Minibinder design review: an Acroporidae integrase/recombinase xerD-like protein

The starting design is a 93-residue, four-helix minibinder that sits between two surfaces of its target, an integrase/recombinase xerD-like protein from Acroporidae, of which the sequence here may be a single domain. Nothing has been tested at the bench: all structures and binding effects are model predictions.

Target: MEGVRGLQAERNWFSRNPFHVALYLEHLLDQAQSPSTIDSAFYGIKWAHDMAGLPSPTENSVVENVRSAAKRILGTAAVNRKEPISSDLIREIVSQANLDNPVDLRNITMYGLCFTGFFRFDDISRVRRSDIAFHEGFMVIQVQKSKNDQLRKGNEVVISELSSPACPLSLLKRYLDKFRIPSNSRDLILKPISRGKGFCKLVTPDKPISYSCIRDGFRRDLKNIGVDPSKLGLHSLRSGGATSAANNGINNRIFQRHGRWKSVAAKNMCVDDSIEQRLTVSKR

Starting design: DDDDRLSSKEIQALIRLLIRLIWISKGNKEDIIAAISVLIEILKEQFGDDSEPEFEKRLEELIENDDEDNKDDLEDLFYDAIRYILQKIAENS

Predicted complex (target, then binder):
């Protein structure tokens, strides 16, 4: 009785689409097996196609790259497999911050911008007031090109307003108001803070806040919410933001405008900002 | 082809895996390049070639200019491509 099923066709092991194979290998991560589980599946799929005389999708670069990624993730200690900083962690840091303390407000504003916009610290530390345009319900931030990557054309990042207390647009507006940074300023916005009797002001030299200053503040903020500061760095904000967006979608959260590409949906999400400015001028 | 199309959740799962790779490898250049290559293939096969050529040219230039200073530029390309793909997904919702 048991021998009758021996030649039954394989259950969807045959696919022309390398992405289906890559997704199958990614699915195996959810089952938390060893790296050998990935290789067993990979070579099983290859063997089935070779035996059938069919081209194997395993010879595609996408499948090879995903296989390698999955094996490295599974081969890492469990603590190192964990995802980067979560949106819940960012909200907890913001909830513990004193928004009336100018150092706290500066720091959580930087965290929110890096997380939401996928920015490096260096990107945000060099932002000038003139790089930011506020619109109804969103803002646009210009990111400078690197000297090593001249093809990174006119990099604009659009960040939508969120209803969360951790909304980087709301935090940034509060920060600009607290330091009375005028809309026509060309100065860096995120600078060291000096303290005097009854006042705080941005340091007079137009220099960005140092990496070590923000890093030390971030470590303190993690410690204050019970997180081991040795596990995370400022780099975790960018990767955590991208992971959160990949998990939850980015509906009205961020997008990037590339040169001359044509995208009607991207235009609809950004809302045409020129109409409101023209209407204001014409009604004078 | 309809049978070659991935769902938004399937594309997001691949993106999440690639971010985890970069996280655990501490931004190893070979891993970043491999991750960008997967994102470029997603753009080509799921969203059409016309939207992709800028990213491929950026990658080729950064590979040819292989010095220690370009790791940040590779990471920028990786996150620029993710941002673009997630935007394309949002356009379809």
């Amino acid at each position: 009785m048991e021998g009758v099923r021996g030649l039954q066709a394989e259950r969807n092991w045959f696919s022309r689409n390398p992405f289906h194979v890559a997704l199958y290998l990614e699915h195996l991560l959810d089952q938390a097996q060893s790296p050998s589980t990935i290789d067993s599946a990979f070579y099983g799929i290859k063997w089935a196609h070779d035996m059938a005389g069919l081209p194997s999708p395993t010879e595609n670069s996408v499948v090879e790259n995903v296989r390698s990624a999955a094996k490295r993730i599974l081969g890492t200690a469990a603590v190192n497999r964990k995802e980067p900083i979560s949106s819940d962690l960012i909200r907890e840091i913001v909830s513990q911050a004193n928004l009336d303390n100018p150092v706290d407000l500066r720091n959580i504003t930087m965290y929110g911008l890096c997380f939401t916009g996928f920015f490096r610290f260096d990107d945000i530390s060099r932002v000038r007031r003139s790089d930011i345009a506020f619109h109804e319900g969103f803002m646009v931030i210009q990111v400078q090109k690197s000297k090593n990557d001249q093809l990174r054309k006119g990099n604009e990042v659009v960040i939508s307003e969120l209803s969360s207390p951790a909304c980087p647009l709301s935090l940034l507006k509060r920060y600009l108001d607290k330091f009375r940074i005028p809309s026509n300023s060309r100065d860096l916005i995120l600078k060291p803070i000096s303290r005097g009797k009854g006042f705080c002001k941005l340091v007079t030299p137009d220099k960005p806040i140092s990496y070590s200053c923000i890093r030390d503040g971030f470590r303190r903020d993690l410690k204050n919410i019970g997180v081991d500061p040795s596990k995370l760095g400022l780099h975790s904000l960018r990767s955590g933001g991208a992971t959160s967006a990949a998990n939850n979608g980015i509906n009205n959260r961020i997008f990037q405008r590339h040169g001359r590409w044509k995208s009607v949906a991207a235009k609809n999400m950004c809302v045409d900002d020129s109409i409101e400015q023209r209407l204001t001028v014409s009604k004078r | 082809d309809d049978d070659d199309r991935l769902s938004s959740k399937e594309i997001q799962a691949l993106i999440r895996l690639l971010i985890r790779l970069i996280w655990i490898s501490k931004g190893n250049k070979e891993d970043i390049i491999a991750a960008i290559s997967v994102l470029i293939e997603i753009l080509k096969e799921q969203f059409g070639d016309d939207s992709e050529p800028e990213f491929e040219k950026r990658l080729e230039e950064l590979i040819e200019n292989d010095d220690e200073d370009n790791k940040d530029d590779l990471e920028d390309l990786f996150y620029d491509a993710i941002r673009y793909i997630l935007q394309k997904i949002a356009e379809n919702s």

Binder helix 1 reaches both surfaces. On one side, its L14, L17, L21 and I24 lie along target helices bearing A22, L23, E26, L29, A69, R72 and I73, with helix 2 alongside, over target F19, V62 and N65. On the other, binder I19, W23, Y79 and L86 cover the target stretch from S236 to A246, and R16 hydrogen-bonds to target N247. Binder helix 3 rests on target loop residues D149, L151 and R152, while D72, D76 and D80 of helix 4 face a basic patch formed by target R120, R152 and R238.

Each candidate is made from, and compared with, the best design so far, called the parent. Swaps always refer to binder residues.

1. I24V/Q87D is predicted to bind worse than the starting design. In helix 1, I24 lies against target R72 and I73, and the shorter valine keeps only I73. In helix 4, Q87 rests on target F255, whereas aspartate leaves that ring and merely grazes target H258. Both swaps shorten a side chain and give up a contact, so either could be responsible. The starting design remains the parent.

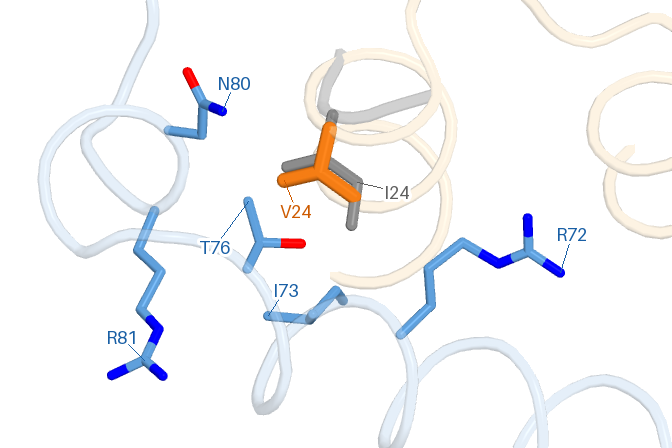
I24V near target R72, I73, T76, N80 and R81, with the old side chain gray, the new one orange and target residues blue. Throughout, dashed lines are the polar contacts of just the one model drawn; a bond that most other predictions lack is treated as absent in the text.

2. With D4N/L17Y, the modelled interaction is about as strong as before. In helix 1, tyrosine keeps the leucine's contacts with target E26, L29 and A69, extends to V66, A70 and I73, and hydrogen-bonds to the backbone of V66 and A70. In the opening loop, N4 makes a backbone hydrogen bond to target N17, which D4 only brushes. Against this, binder L14 loses target A22 and binder R20 loses target I73, so the larger ring may be gaining contacts at its neighbours' expense. Neither swap is kept.

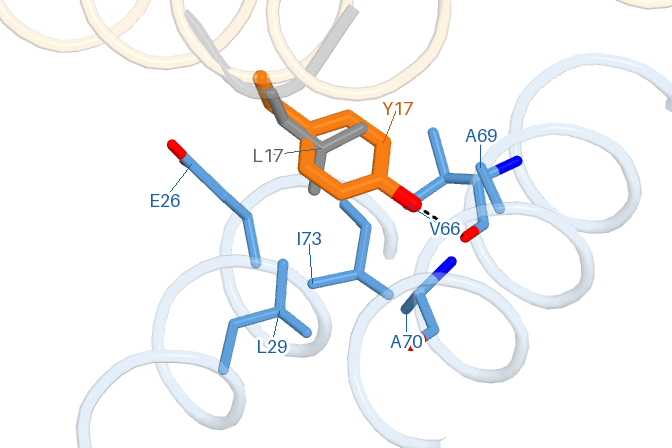
L17Y among target E26, L29, V66, A69, A70 and I73.

3. D31S/A34S weakens the modelled interaction. Both positions are in helix 2. D31 forms a salt bridge with target R72, and serine there has no lasting partner. A34 sits against target N65, to which S34 makes a hydrogen bond. A plausible reading is that a small neutral hydrogen bond does not repay a lost charge pair, though the swaps are not tested apart. The parent stands.

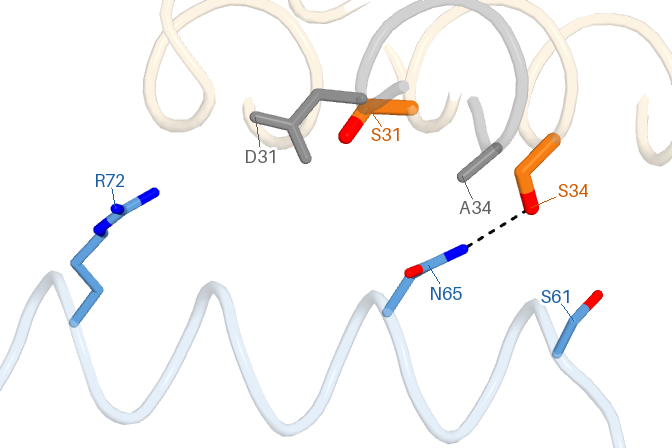
A34S and D31S beside target S61, N65 and R72.

4. S51E/R83Q is predicted to bind better. Loop position 51 has no steady contact with the target as either serine or glutamate. In helix 4, R83 lies against target F118 and V157 and hydrogen-bonds to the backbone of G117; glutamine keeps the nonpolar contacts but loses the bond. The contacts do not explain the gain. Both swaps make the binder more negative, which might suit the target's basic patch, but that is only an inference. This candidate becomes the parent.

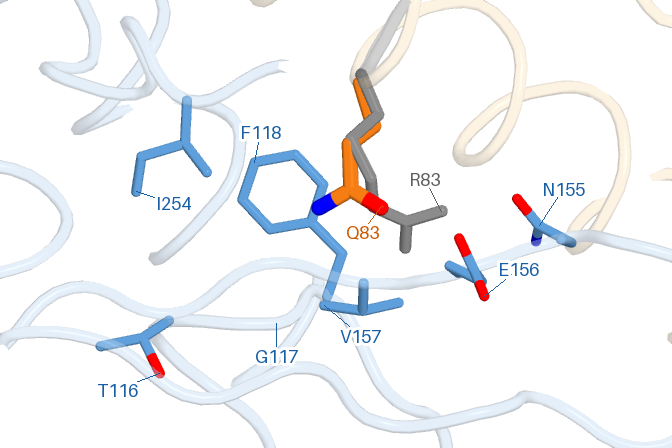
R83Q with target T116, G117, F118, N155, E156, V157 and I254.

5. The modelled interaction gets stronger with W23M/D73E. In helix 1, methionine gives up the tryptophan's hydrogen bond to the backbone of target K82, but stays against K82, H235, S236 and S239 and adds E83 and P84. A flexible side chain may follow this pocket more closely than a rigid ring. In helix 4, glutamate keeps the aspartate's hydrogen bond to target S146 and its contact with D149, and its extra length also lies along S146 and N148. Elsewhere, binder I19 gains target T243 and binder Q83 bonds to the backbone of target I254, while binder R16 loses its contacts with target A246. The credit cannot be divided, and both swaps are carried forward.

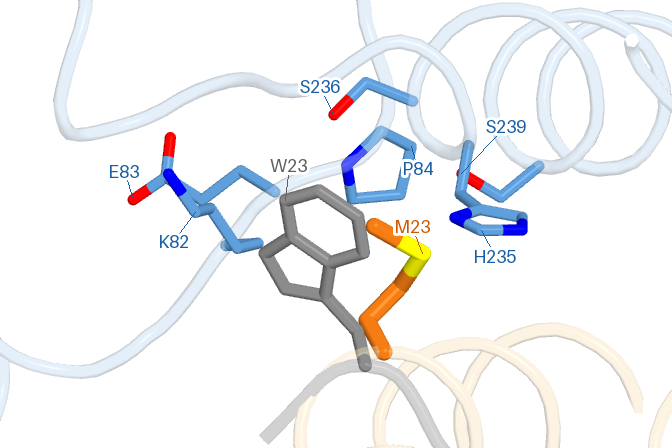
W23M among target K82, E83, P84, H235, S236 and S239.

6. L21M/F55Y leaves predicted binding essentially unchanged. In helix 1, methionine keeps the leucine's contacts with target A69 and R72 and also reaches I73. Position 55, in helix 3, stays clear of the target with either ring. Binder I19 loses target T243 and binder Q83 loses target I254 and F255, which may offset the small addition. The parent is retained.

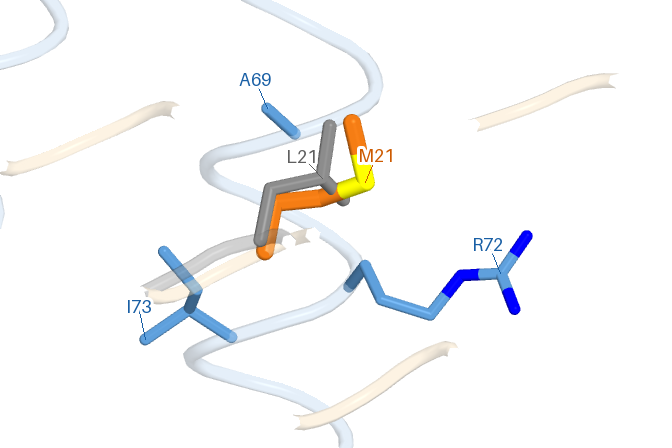
L21M against target A69, R72 and I73.

7. L17Y/A34E is predicted to bind worse. In this parent, L17 touches target E26, L29, V66 and I73, but the tyrosine keeps only E26, in contrast to its snug fit in candidate 2. E34 stays against target N65 and adds a salt bridge to R72. The loss of nonpolar contact at 17 may outweigh that charge pair. Since L17Y appeared earlier without a net cost, however, the glutamate or the changed background could be what unsettles the ring. Both swaps are dropped.

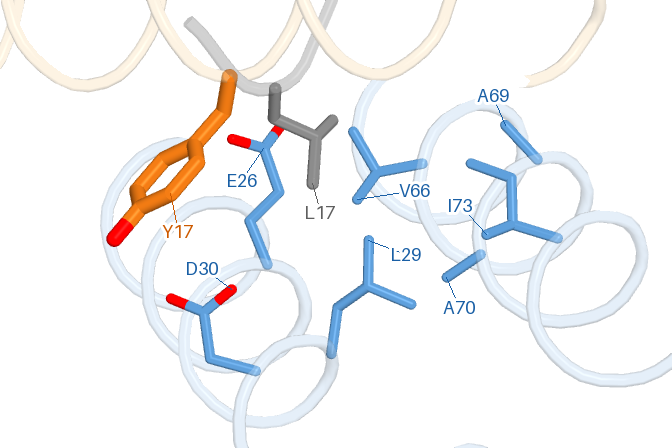
L17Y with target E26, L29, D30, V66, A69, A70 and I73.

8. For R16A/F55Y, the modelled interaction gets much weaker. R16 reaches from helix 1 to hydrogen-bond with target N247; alanine cannot make that bond and only skims A246 and N247. Y55 again stays off the target, and binder Q83 again loses target I254 and F255. Because both of those changes also occur in candidate 6 without a net penalty, losing the long, polar arginine is the likely cause. The parent stays.

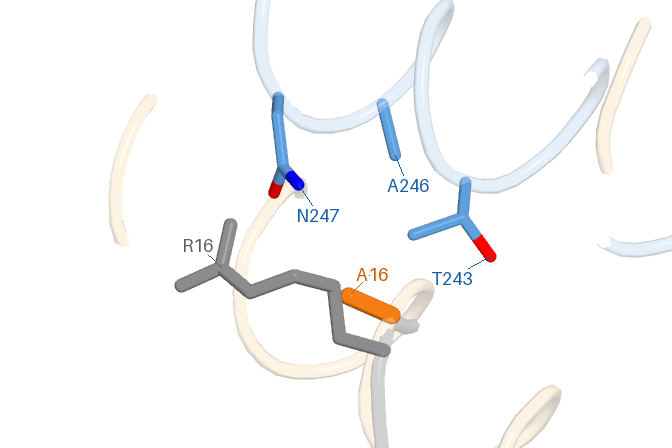
R16A beside target T243, A246 and N247.

9. Predicted binding is weaker with L14V/E73V. In helix 1, L14 covers target A22 and L23, and valine reaches only L23. At 73, valine loses the hydrogen bond to target S146 and the contacts with S146 and N148, keeping just D149. This polar target loop appears to suit a hydrogen-bond acceptor, which both aspartate and glutamate supply. Binder L17 also slips off target L29 and I73, so the damage may lie at either site. Neither swap is adopted.

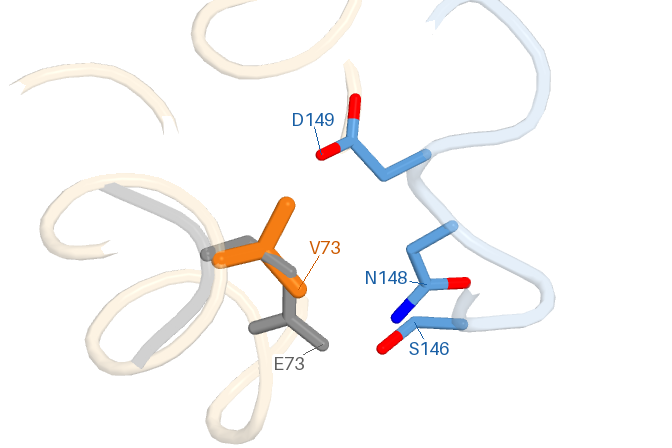
E73V next to target S146, N148 and D149.

10. D4W/I42L makes no appreciable difference to predicted binding. Tryptophan trades the backbone hydrogen bond between binder D4 and target N17 for contact with target P18. In helix 2, leucine rests on target F19 just as isoleucine does. Taken with candidate 2, this suggests that position 4 is a tolerant spot at the rim. The parent is unchanged.

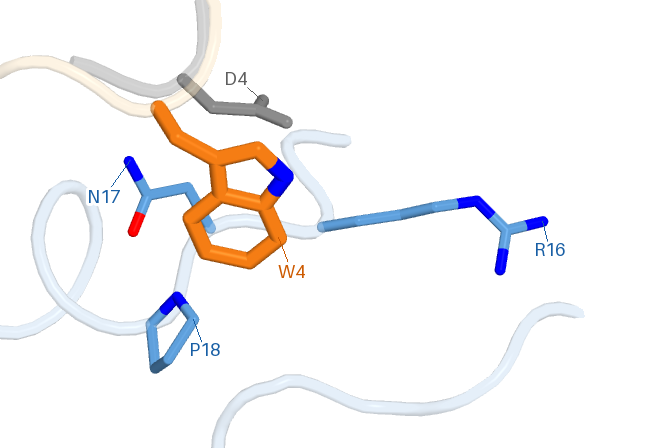
D4W near target R16, N17 and P18.

11. V38Y/L86V is predicted to bind far worse. In helix 2, V38 touches target N65, whereas the bulkier tyrosine lies against F19, V62 and V66. In helix 4, L86 covers target A245, A246 and I250; valine keeps the alanines but meets G249 in place of I250. Binder L17 also loses target I73. Crowding at 38 or a poorer nonpolar fit at 86 could each explain the drop, and new polar contacts with target D30 and R253 do not rescue it. The candidate is set aside.

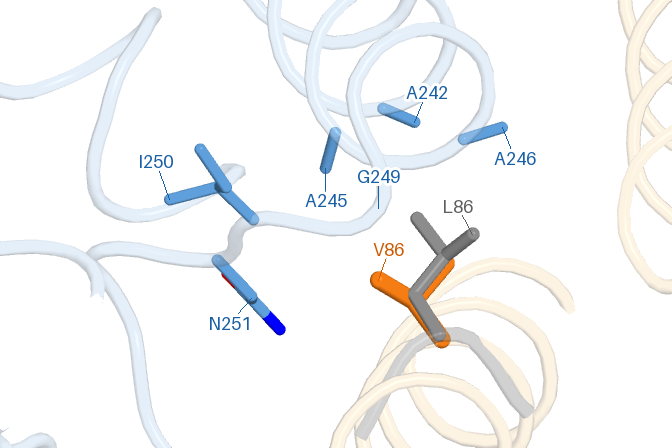
L86V with target A242, A245, A246, G249, I250 and N251.

12. L17K/L86Y greatly weakens the modelled interaction. Lysine stays by target E26 and forms a salt bridge with D30, but abandons the nonpolar L29, V66 and I73. Tyrosine at 86 keeps the leucine's contacts and adds a hydrogen bond to the backbone of target A242. Yet the binder shifts on the target, and its L6, L14 and I19 lose target L23, A22 and T243, respectively. A charge at a largely nonpolar site, excess bulk at 86, or both may be displacing it. The parent is kept.

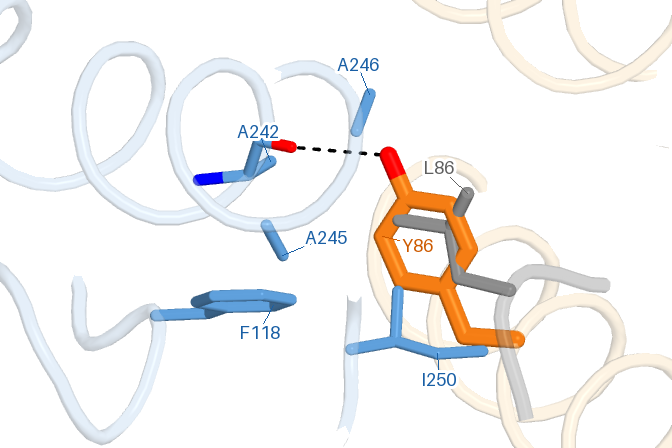
L86Y among target F118, A242, A245, A246 and I250.

13. L6V/K26F is predicted to bind worse. Both positions are in loops. Valine keeps the leucine's contacts with target F19 and L23, and position 26 stays marginal, brushing target N80 as lysine and K82 as phenylalanine. These local contacts do not account for the result. Binder L17 loses target V66 and I73, which hints at an indirect effect on how helix 1 is seated. Neither swap goes forward.

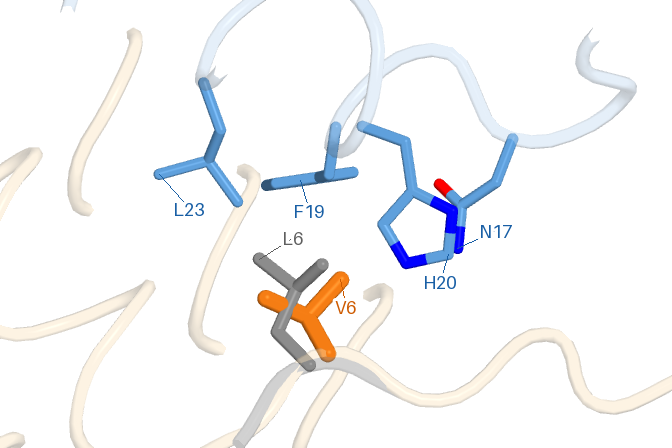
L6V beside target N17, F19, H20 and L23.

14. With L21M/E61D, predicted binding holds about level. As in candidate 6, methionine adds target I73 to A69 and R72. In helix 3, the shorter aspartate still touches target L151. Two neutral results suggest that leucine and methionine serve equally well at 21, and the parent stays in place.

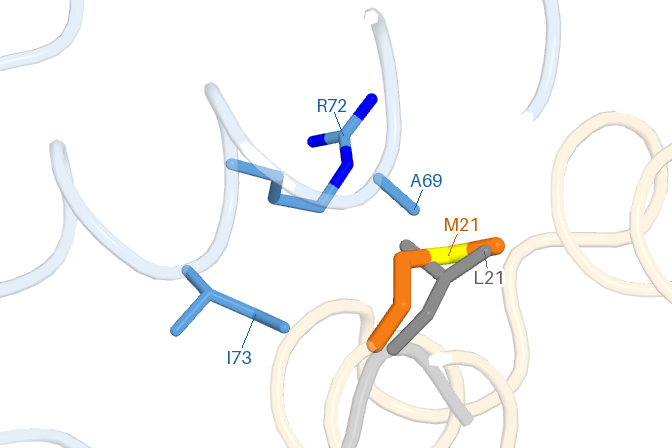
L21M alongside target A69, R72 and I73.

15. R58Y/N65F leaves the modelled interaction much as it is. In helix 3, R58 forms a salt bridge with target D149 but also sits close to the like charge of target R152. Tyrosine removes both effects, stays against target L151 and R152, and extends to R260 and W261, so the gains and losses may cancel. Loop position 65 only grazes the target, at N148 before and L151 after. The swaps are not kept.

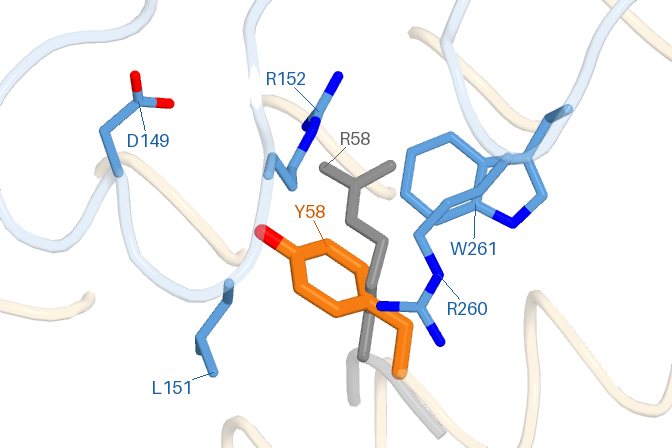
R58Y with target D149, L151, R152, R260 and W261.

The best design overall is candidate 5, which carries W23M/S51E/D73E/R83Q. It is predicted to bind better than the starting design, and its interface is modelled with confidence.

Final design: DDDDRLSSKEIQALIRLLIRLIMISKGNKEDIIAAISVLIEILKEQFGDDEEPEFEKRLEELIENDDEDNKDELEDLFYDAIQYILQKIAENS

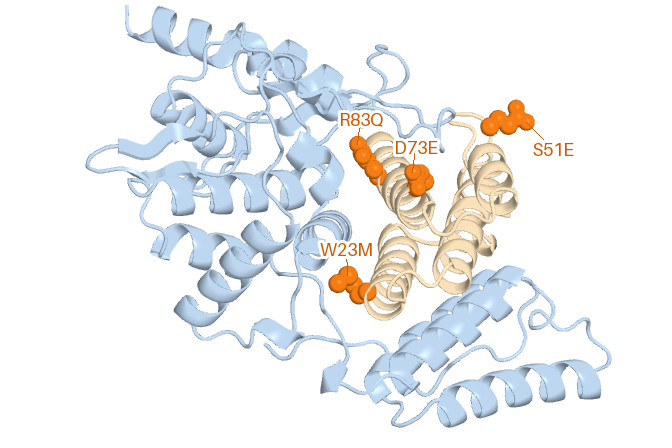
The whole final complex, with the target pale blue, the binder pale orange and side chains that differ from the start as orange spheres.

The predictions favor a binder that keeps helix 1 seated against both target surfaces. The best-supported single requirement is a long hydrogen-bond donor, binder R16, reaching target N247. The other preferences come from paired swaps and are less certain. Medium-sized nonpolar side chains at binder 14, 17, 21 and 24 suit the surface formed by target A22, L23, L29, V66, A69 and I73, and leucine at 86 suits target A245, A246 and I250. The improved combinations have methionine at 23 by target P84 and H235, glutamate at 73 by target S146, glutamine at 83 by target I254 and F255, and glutamate at 51, away from the interface. Binder D31 pairs with target R72. Binder D72, D76 and D80 complement the basic patch, though they were never varied.

The predictions argue against shortening the nonpolar side chains that cover the target, putting a charge at binder 17, adding aromatic bulk at 38 or 86, and removing the polar partners of target N247, R72 or S146. Binder positions 4, 21, 42, 55, 58, 61 and 65 appear to tolerate the swaps tried. A new salt bridge or hydrogen bond is unlikely to improve predicted binding if helix 1 loses its nonpolar contacts in exchange.